# Fitting a minibinder to a Lactobacillaceae ABC-three component protein

The surface this binder covers is mostly helical and largely hydrophobic, with a pair of charged residues at one edge. It belongs to ABC-three component system middle component 6, from Lactobacillaceae, and the sequence used may be a single domain of that protein.

Target sequence: MTRMRKMLLLDQNKTPQNTVYYLSAVIMGLLAHNDNLDYIELLERLEIQSKRDVNPIFFGLALNFLYLIDKIRLDERGNLHVS

Starting 94-residue minibinder: VSSSKELKEFKERIKKNKEARDYIDELRSLFDKLTDKKPFGGFVVFFDDDGNIEGFVPVSKDDNVNYDDIKEHNKLMELLLKLYKIVIKILKED

Modelled complex:
């Protein structure tokens, strides 16, 4: 109970959609320079560039967002490309 | 093959929802606009006292902040939340 107030005060700047948008923008930059990456390779590069472990849930949400808005595609081998 | 087929079926199911389709179209336009010009020259990431990401703010190379870009960034985040509420609802139907 005592920690709930602190979490409420921070929610506007730490919403999941902010993390998803940030990751989506970095992913587009990574794929623009190094396309034909699979899921694991992209995550590894993203973690290197961000200098931290990336939450795989938010990584998946960012990829799904980019797929839904048609900014990325998967080829038959499962590799990622900029549309 | 089943993973790729499942992703295509999922995308088609989401796009059959008119509200989600409208959000997707607007999100694509905003995302292209914001990422094409790389607004403010980059993003400043804020951390709280515990070291968690607190938020992102676009940063201009000039001290003159373009408030229209900030407004569009906030609109993108609002629409992204609305889209994902629909996606979660559709996923729960499975």

At the outset, the binder's first helix lies against target Tyr67 and Leu68, its second sets Phe31 among target Tyr21, Met28, Phe65 and Leu66, and its third runs past target Gln17, Val20 and Leu61. Salt bridges reach target Asp70 and Lys71.

Every structure and outcome here is a computed prediction, not a laboratory measurement. Substitutions are always in the binder, and each variant is compared with the parent sequence, the best design up to that point.

## 1. What do I53W and Y84F do together?

With I53W and Y84F, predicted affinity rises. In a binder loop, Ile53 only grazes target Lys14, whereas the larger Trp53 packs against target Asn18. In the third helix, Phe84 gives up tyrosine's hydrogen bonds to target Asn64 and the backbone of Leu61 and Phe65, and rests on target Val20 and Leu61, plausible partners for a nonpolar ring.

The pose also shifts, and binder His73 gains a hydrogen bond to target Tyr21. Neither substitution can claim the gain alone, and both enter the parent sequence.

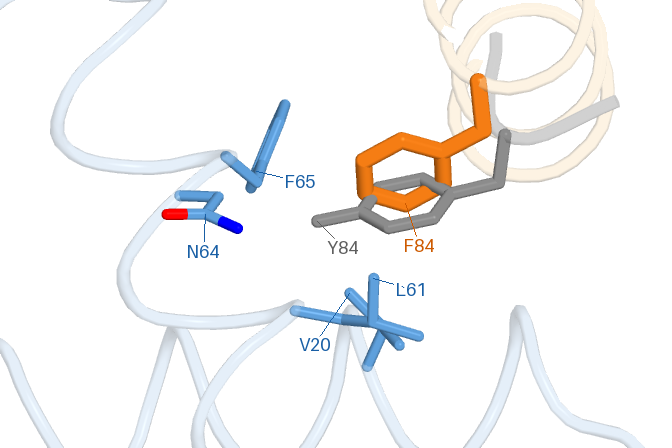
Y84F beside target Val20, Leu61, Asn64 and Phe65, with the old side chain gray, the new one orange and target residues blue. These views use one predicted model apiece and draw its polar contacts as dashes; the description keeps to bonds found in a majority of the models.

## 2. How does the binder respond to D32Y and F56E?

D32Y with F56E is predicted to impair binding. Tyr32, in the second helix, cannot keep aspartate's salt bridge to target Lys71. On the second strand, Phe56 packs against target Tyr21 and Tyr22, while Glu56 finds no lasting partner. Either loss could matter, and the pair is dropped.

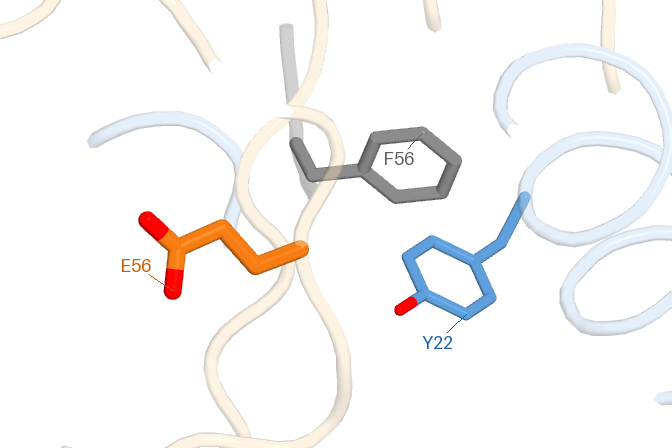
F56E near target Tyr22, with the old binder superimposed on the new pose.

## 3. What follows from F31Y and M77G?

Together, F31Y and M77G are predicted to be neutral. Tyr31 keeps most of phenylalanine's packing and adds a hydrogen bond to the backbone of target Ser24. Gly77, in the third helix, loses methionine's packing on target Asn18 and Tyr21. The effects may cancel, or both may be small. The parent sequence stays.

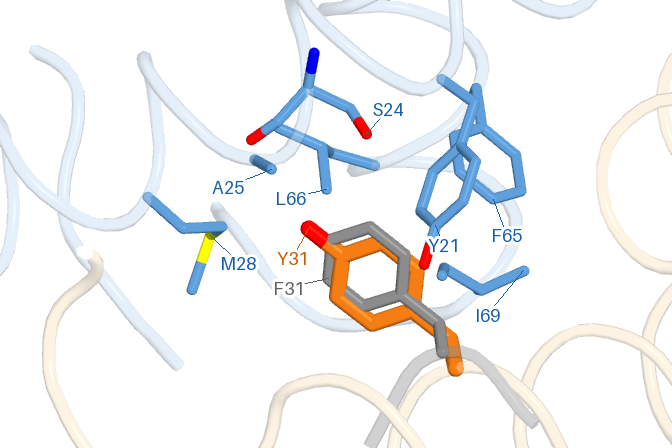
F31Y among target Tyr21, Ser24, Ala25, Met28, Phe65, Leu66 and Ile69.

## 4. What does F56M change?

F56M lowers predicted affinity. Met56 packs on target Leu10 and Asn18 instead of Tyr21 and Tyr22. A flexible hydrophobic chain seems a poor replacement for a flat ring beside these tyrosines, so Phe56 remains.

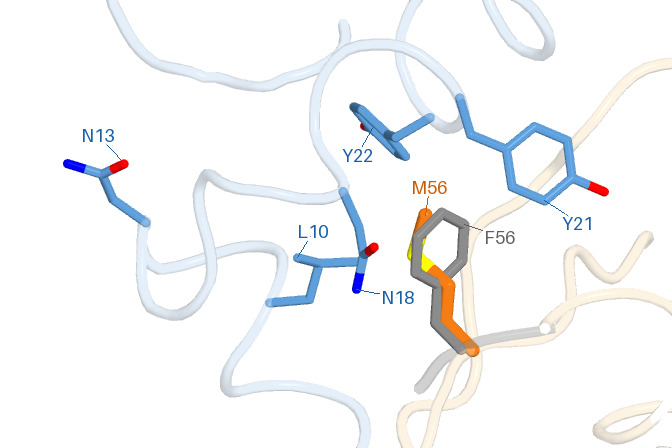
F56M with target Leu10, Asn13, Asn18, Tyr21 and Tyr22.

## 5. What happens with G42I?

The G42I variant is predicted to bind much worse and is discarded. Neither residue at this first-strand position holds a contact with the target, so direct contacts do not explain the result. The pose moves and binder His73 loses its hydrogen bond to target Tyr21. Perhaps the strand needs glycine's small size or backbone freedom.

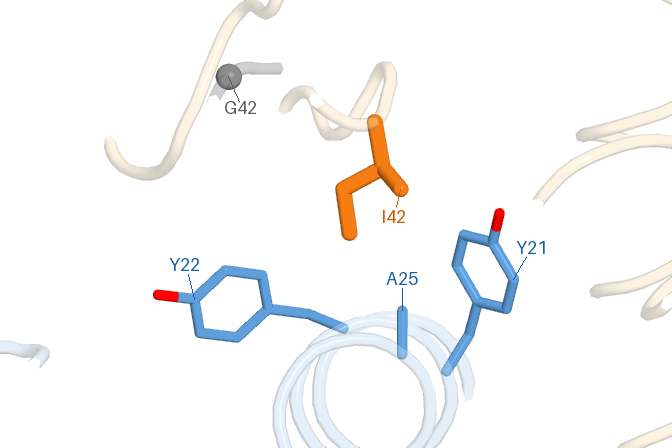
G42I near target Tyr21, Tyr22 and Ala25, with the old binder overlaid on the new pose.

## 6. How does W53V compare?

W53V is predicted to be deleterious. Tryptophan's packing on target Asn18 disappears, and valine just brushes target Lys14, as the original isoleucine did. This suggests that the loop benefits from a large side chain, and that Trp53 contributed to the first variant's gain. It is retained.

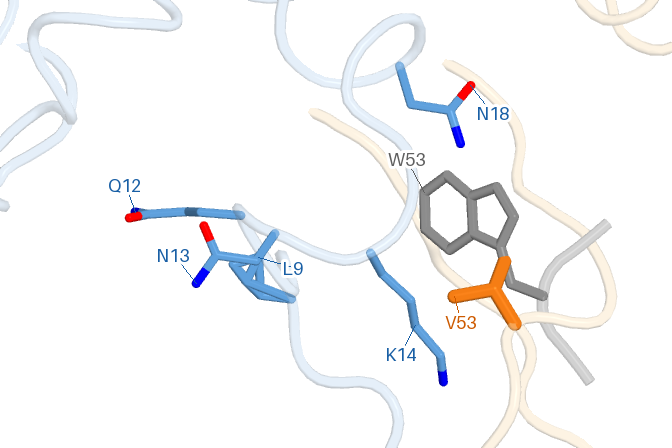
W53V with target Leu9, Gln12, Asn13, Lys14 and Asn18.

## 7. What is the effect of F31M?

Predicted affinity falls sharply with F31M. Phe31 packs against target Tyr21, Ser24, Met28, Phe65, Leu66, Ile69 and Lys71, but the methionine variant yields no reliable pose, leaving its contacts uncertain. Since tyrosine was tolerated alongside M77G, this pocket probably wants an aromatic ring. Phe31 stays.

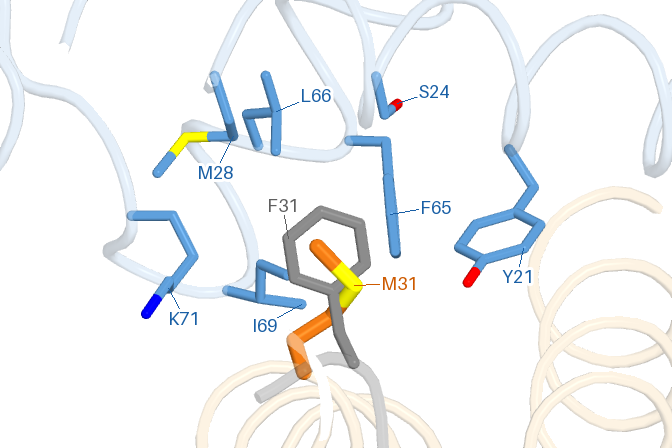
F31M with target Tyr21, Ser24, Met28, Phe65, Leu66, Ile69 and Lys71.

## 8. Where does V44A lead?

V44A is predicted to bind worse. On the first strand, Val44 hardly reaches target Met4, while Ala44 packs on target Met7. In the shifted pose, binder Val45 gains a backbone hydrogen bond to target Leu8, but binder Phe56 leaves target Tyr22. That loss, or alanine's weaker preference for strands, may outweigh the additions. Valine is kept.

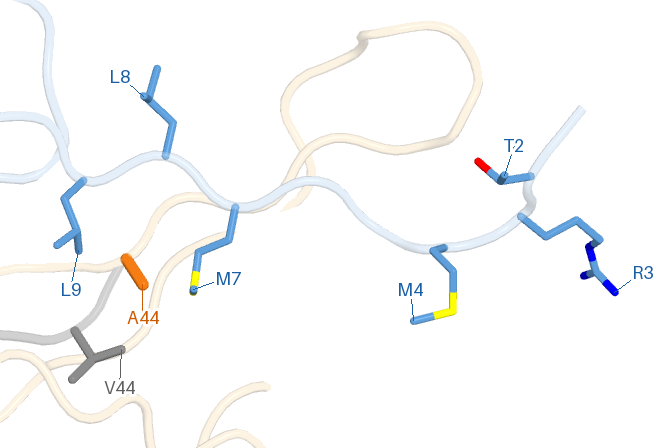
V44A with target Thr2, Arg3, Met4, Met7, Leu8 and Leu9.

## 9. What does G41K do?

G41K is predicted to improve binding. Gly41, also on the first strand, skims target Arg3, and Lys41 has no stable target contact, so the side chain offers no direct explanation. The pose shifts and binder Lys11 regains a hydrogen bond to the backbone of target Tyr67, but that bond also returned in several variants predicted to bind worse. The effect may act through the strand's shape. Lys41 joins the parent sequence.

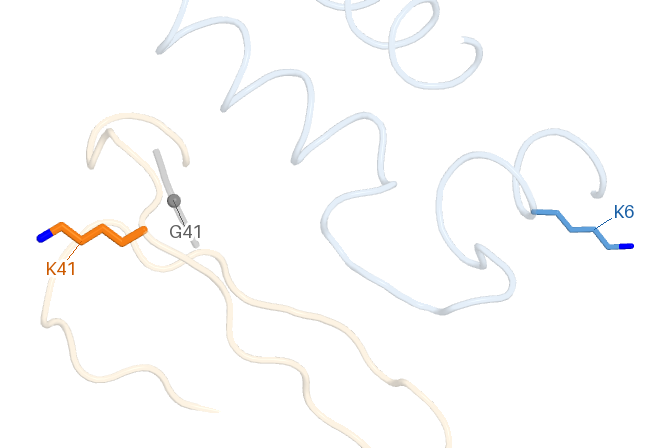
G41K near target Lys6.

## 10. How do M77L and L81K fare?

Combining M77L and L81K makes predicted affinity fall steeply. In the current parent sequence, Met77 packs on target Thr19 and Tyr21, and Leu81 on target Arg5 and Leu8. Leu77 keeps Tyr21 and picks up target Gln17 and Asn18, while Lys81 loses leucine's packing, perhaps because its charge suits neither neighbor.

The binder also moves, and its first helix loses hydrogen bonds to target Tyr67. The blame cannot be divided, and neither substitution is kept.

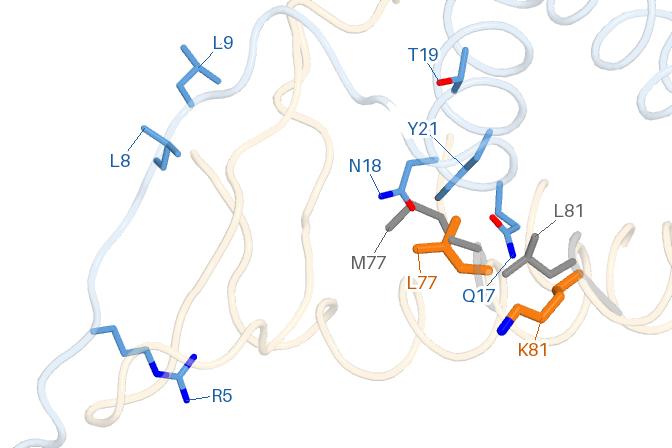
M77L and L81K with target Arg5, Leu8, Leu9, Gln17, Asn18, Thr19 and Tyr21.

## 11. What comes of S4M and L34F?

S4M plus L34F leaves predicted affinity about level. Met4, in the first helix, packs on target Asp75 and Glu76, where serine made only glancing contact. In the second helix, Phe34 largely loses leucine's packing on target Tyr21, and binder Phe56 slips off target Tyr22. Gains and losses may balance, and the parent sequence is unchanged.

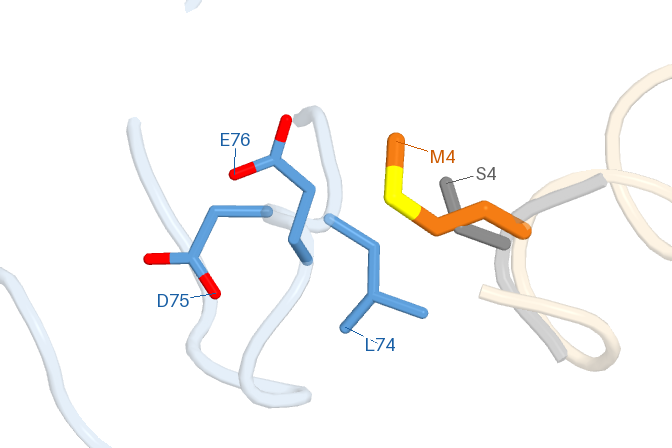
S4M beside target Leu74, Asp75 and Glu76.

## 12. How do V44I and L80M play out?

V44I with L80M is predicted to be strongly deleterious. Ile44 reaches target Met7, where valine had no steady contact, and Met80 keeps leucine's third-helix partners, target Val20, Tyr21 and Phe65. The cost may lie in the altered pose, which takes binder Phe56 off target Pro16 and Tyr22, and binder Pro58 off target Tyr21. Both substitutions are set aside.

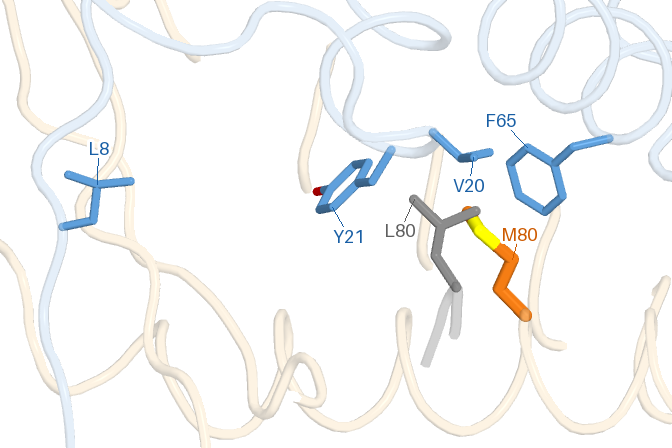
L80M with target Leu8, Val20, Tyr21 and Phe65.

## 13. What happens with F56R?

F56R is predicted to impair binding severely. Phenylalanine sits against target Pro16, Tyr21 and Tyr22, whereas arginine merely grazes target Asn18. As the pose shifts, binder Phe43 also leaves target Pro16. A long, charged chain appears ill suited to this cluster of rings, and Phe56 stays.

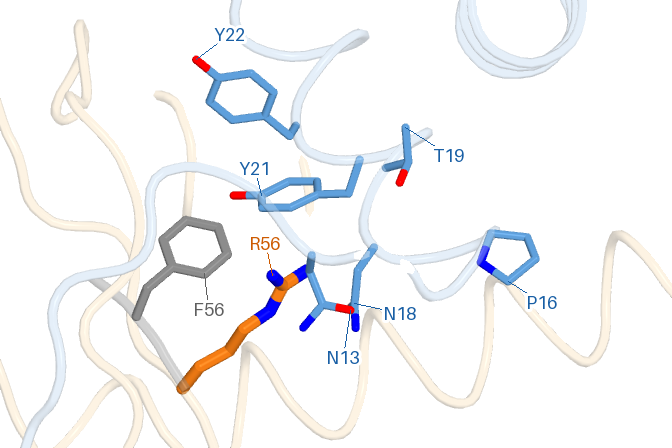
F56R with target Asn13, Pro16, Asn18, Thr19, Tyr21 and Tyr22.

## 14. What difference does K11R make?

K11R is predicted to be neutral. In the first helix, arginine preserves lysine's salt bridge to target Asp70 and its packing on target Tyr67, and trades the hydrogen bond to the Tyr67 backbone for packing on target Leu68. Either positive side chain seems to serve, so Lys11 remains.

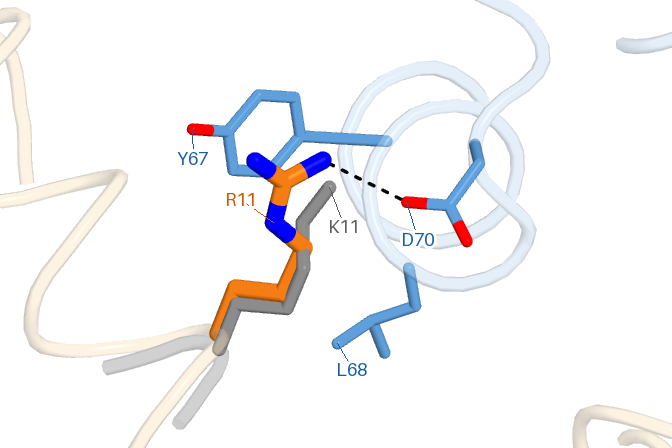
K11R beside target Tyr67, Leu68 and Asp70.

## 15. What do F56L and L81K do together?

Predicted affinity falls with F56L and L81K. Leu56 loses the ring's contacts with target Pro16, Tyr21 and Tyr22, and Lys81 loses leucine's contacts with target Arg5 and Leu8. Both changes echo earlier losses, though this variant cannot separate them. The pair is not carried forward.

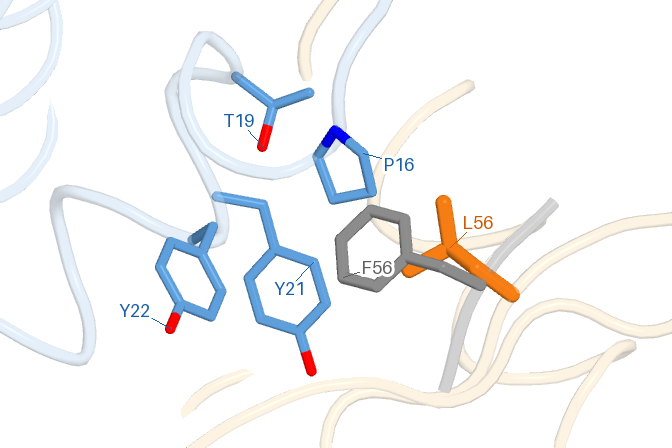
F56L with target Pro16, Thr19, Tyr21 and Tyr22.

## 16. What about V1M?

V1M makes no appreciable difference to predicted affinity. Neither side chain at the binder's N-terminus engages the target, which fits the result. Val1 is left in place.

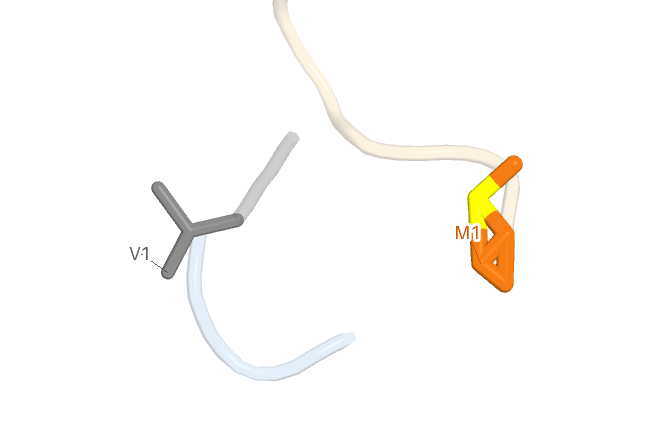
V1M with the old binder superimposed on the new pose and no target residue close enough to draw.

## What the predictions favor on this target

The best design is variant 9, carrying G41K, I53W and Y84F. It has a confidently modelled interface and is predicted to bind much better than the starting design.

Final sequence: VSSSKELKEFKERIKKNKEARDYIDELRSLFDKLTDKKPFKGFVVFFDDDGNWEGFVPVSKDDNVNYDDIKEHNKLMELLLKLFKIVIKILKED

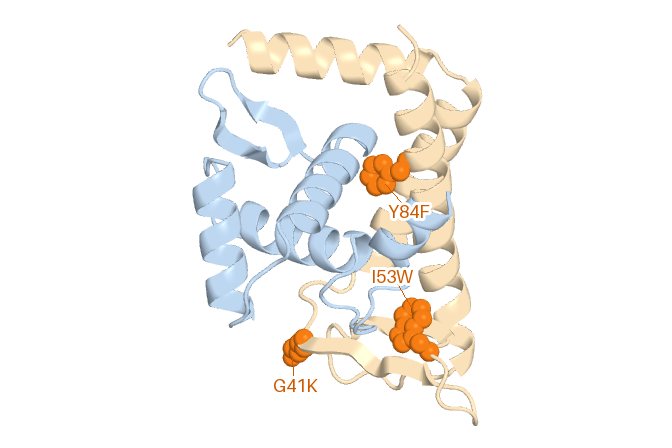
The final complex, with the target pale blue, the binder pale orange and the side chains that differ from the start as orange spheres.

The predictions favor aromatic rings at two binder positions. Position 31 fills the pocket lined by target Tyr21, Met28, Phe65, Leu66 and Ile69, and Phe56 covers target Pro16, Tyr21 and Tyr22. A large side chain is favored at binder position 53, where tryptophan finally rests on target Lys14.

The binder's third helix supplies hydrophobic packing through Met77, Leu80, Leu81 and Phe84, though none was tested alone. At the charged edge, binder Lys11, Lys15 and Arg28 pair with target Asp70, and binder Asp32 with target Lys71. Arginine also serves at position 11.

The binder's first strand matters despite its sparse direct contacts at positions 41, 42 and 44, where the predictions favor lysine, glycine and valine, respectively. They argue against methionine at 31, nonaromatic replacements at 56, isoleucine at 42 and, less certainly, lysine at 81. They also warn against adding peripheral contacts at the price of pulling binder Phe56 away from the target's tyrosines.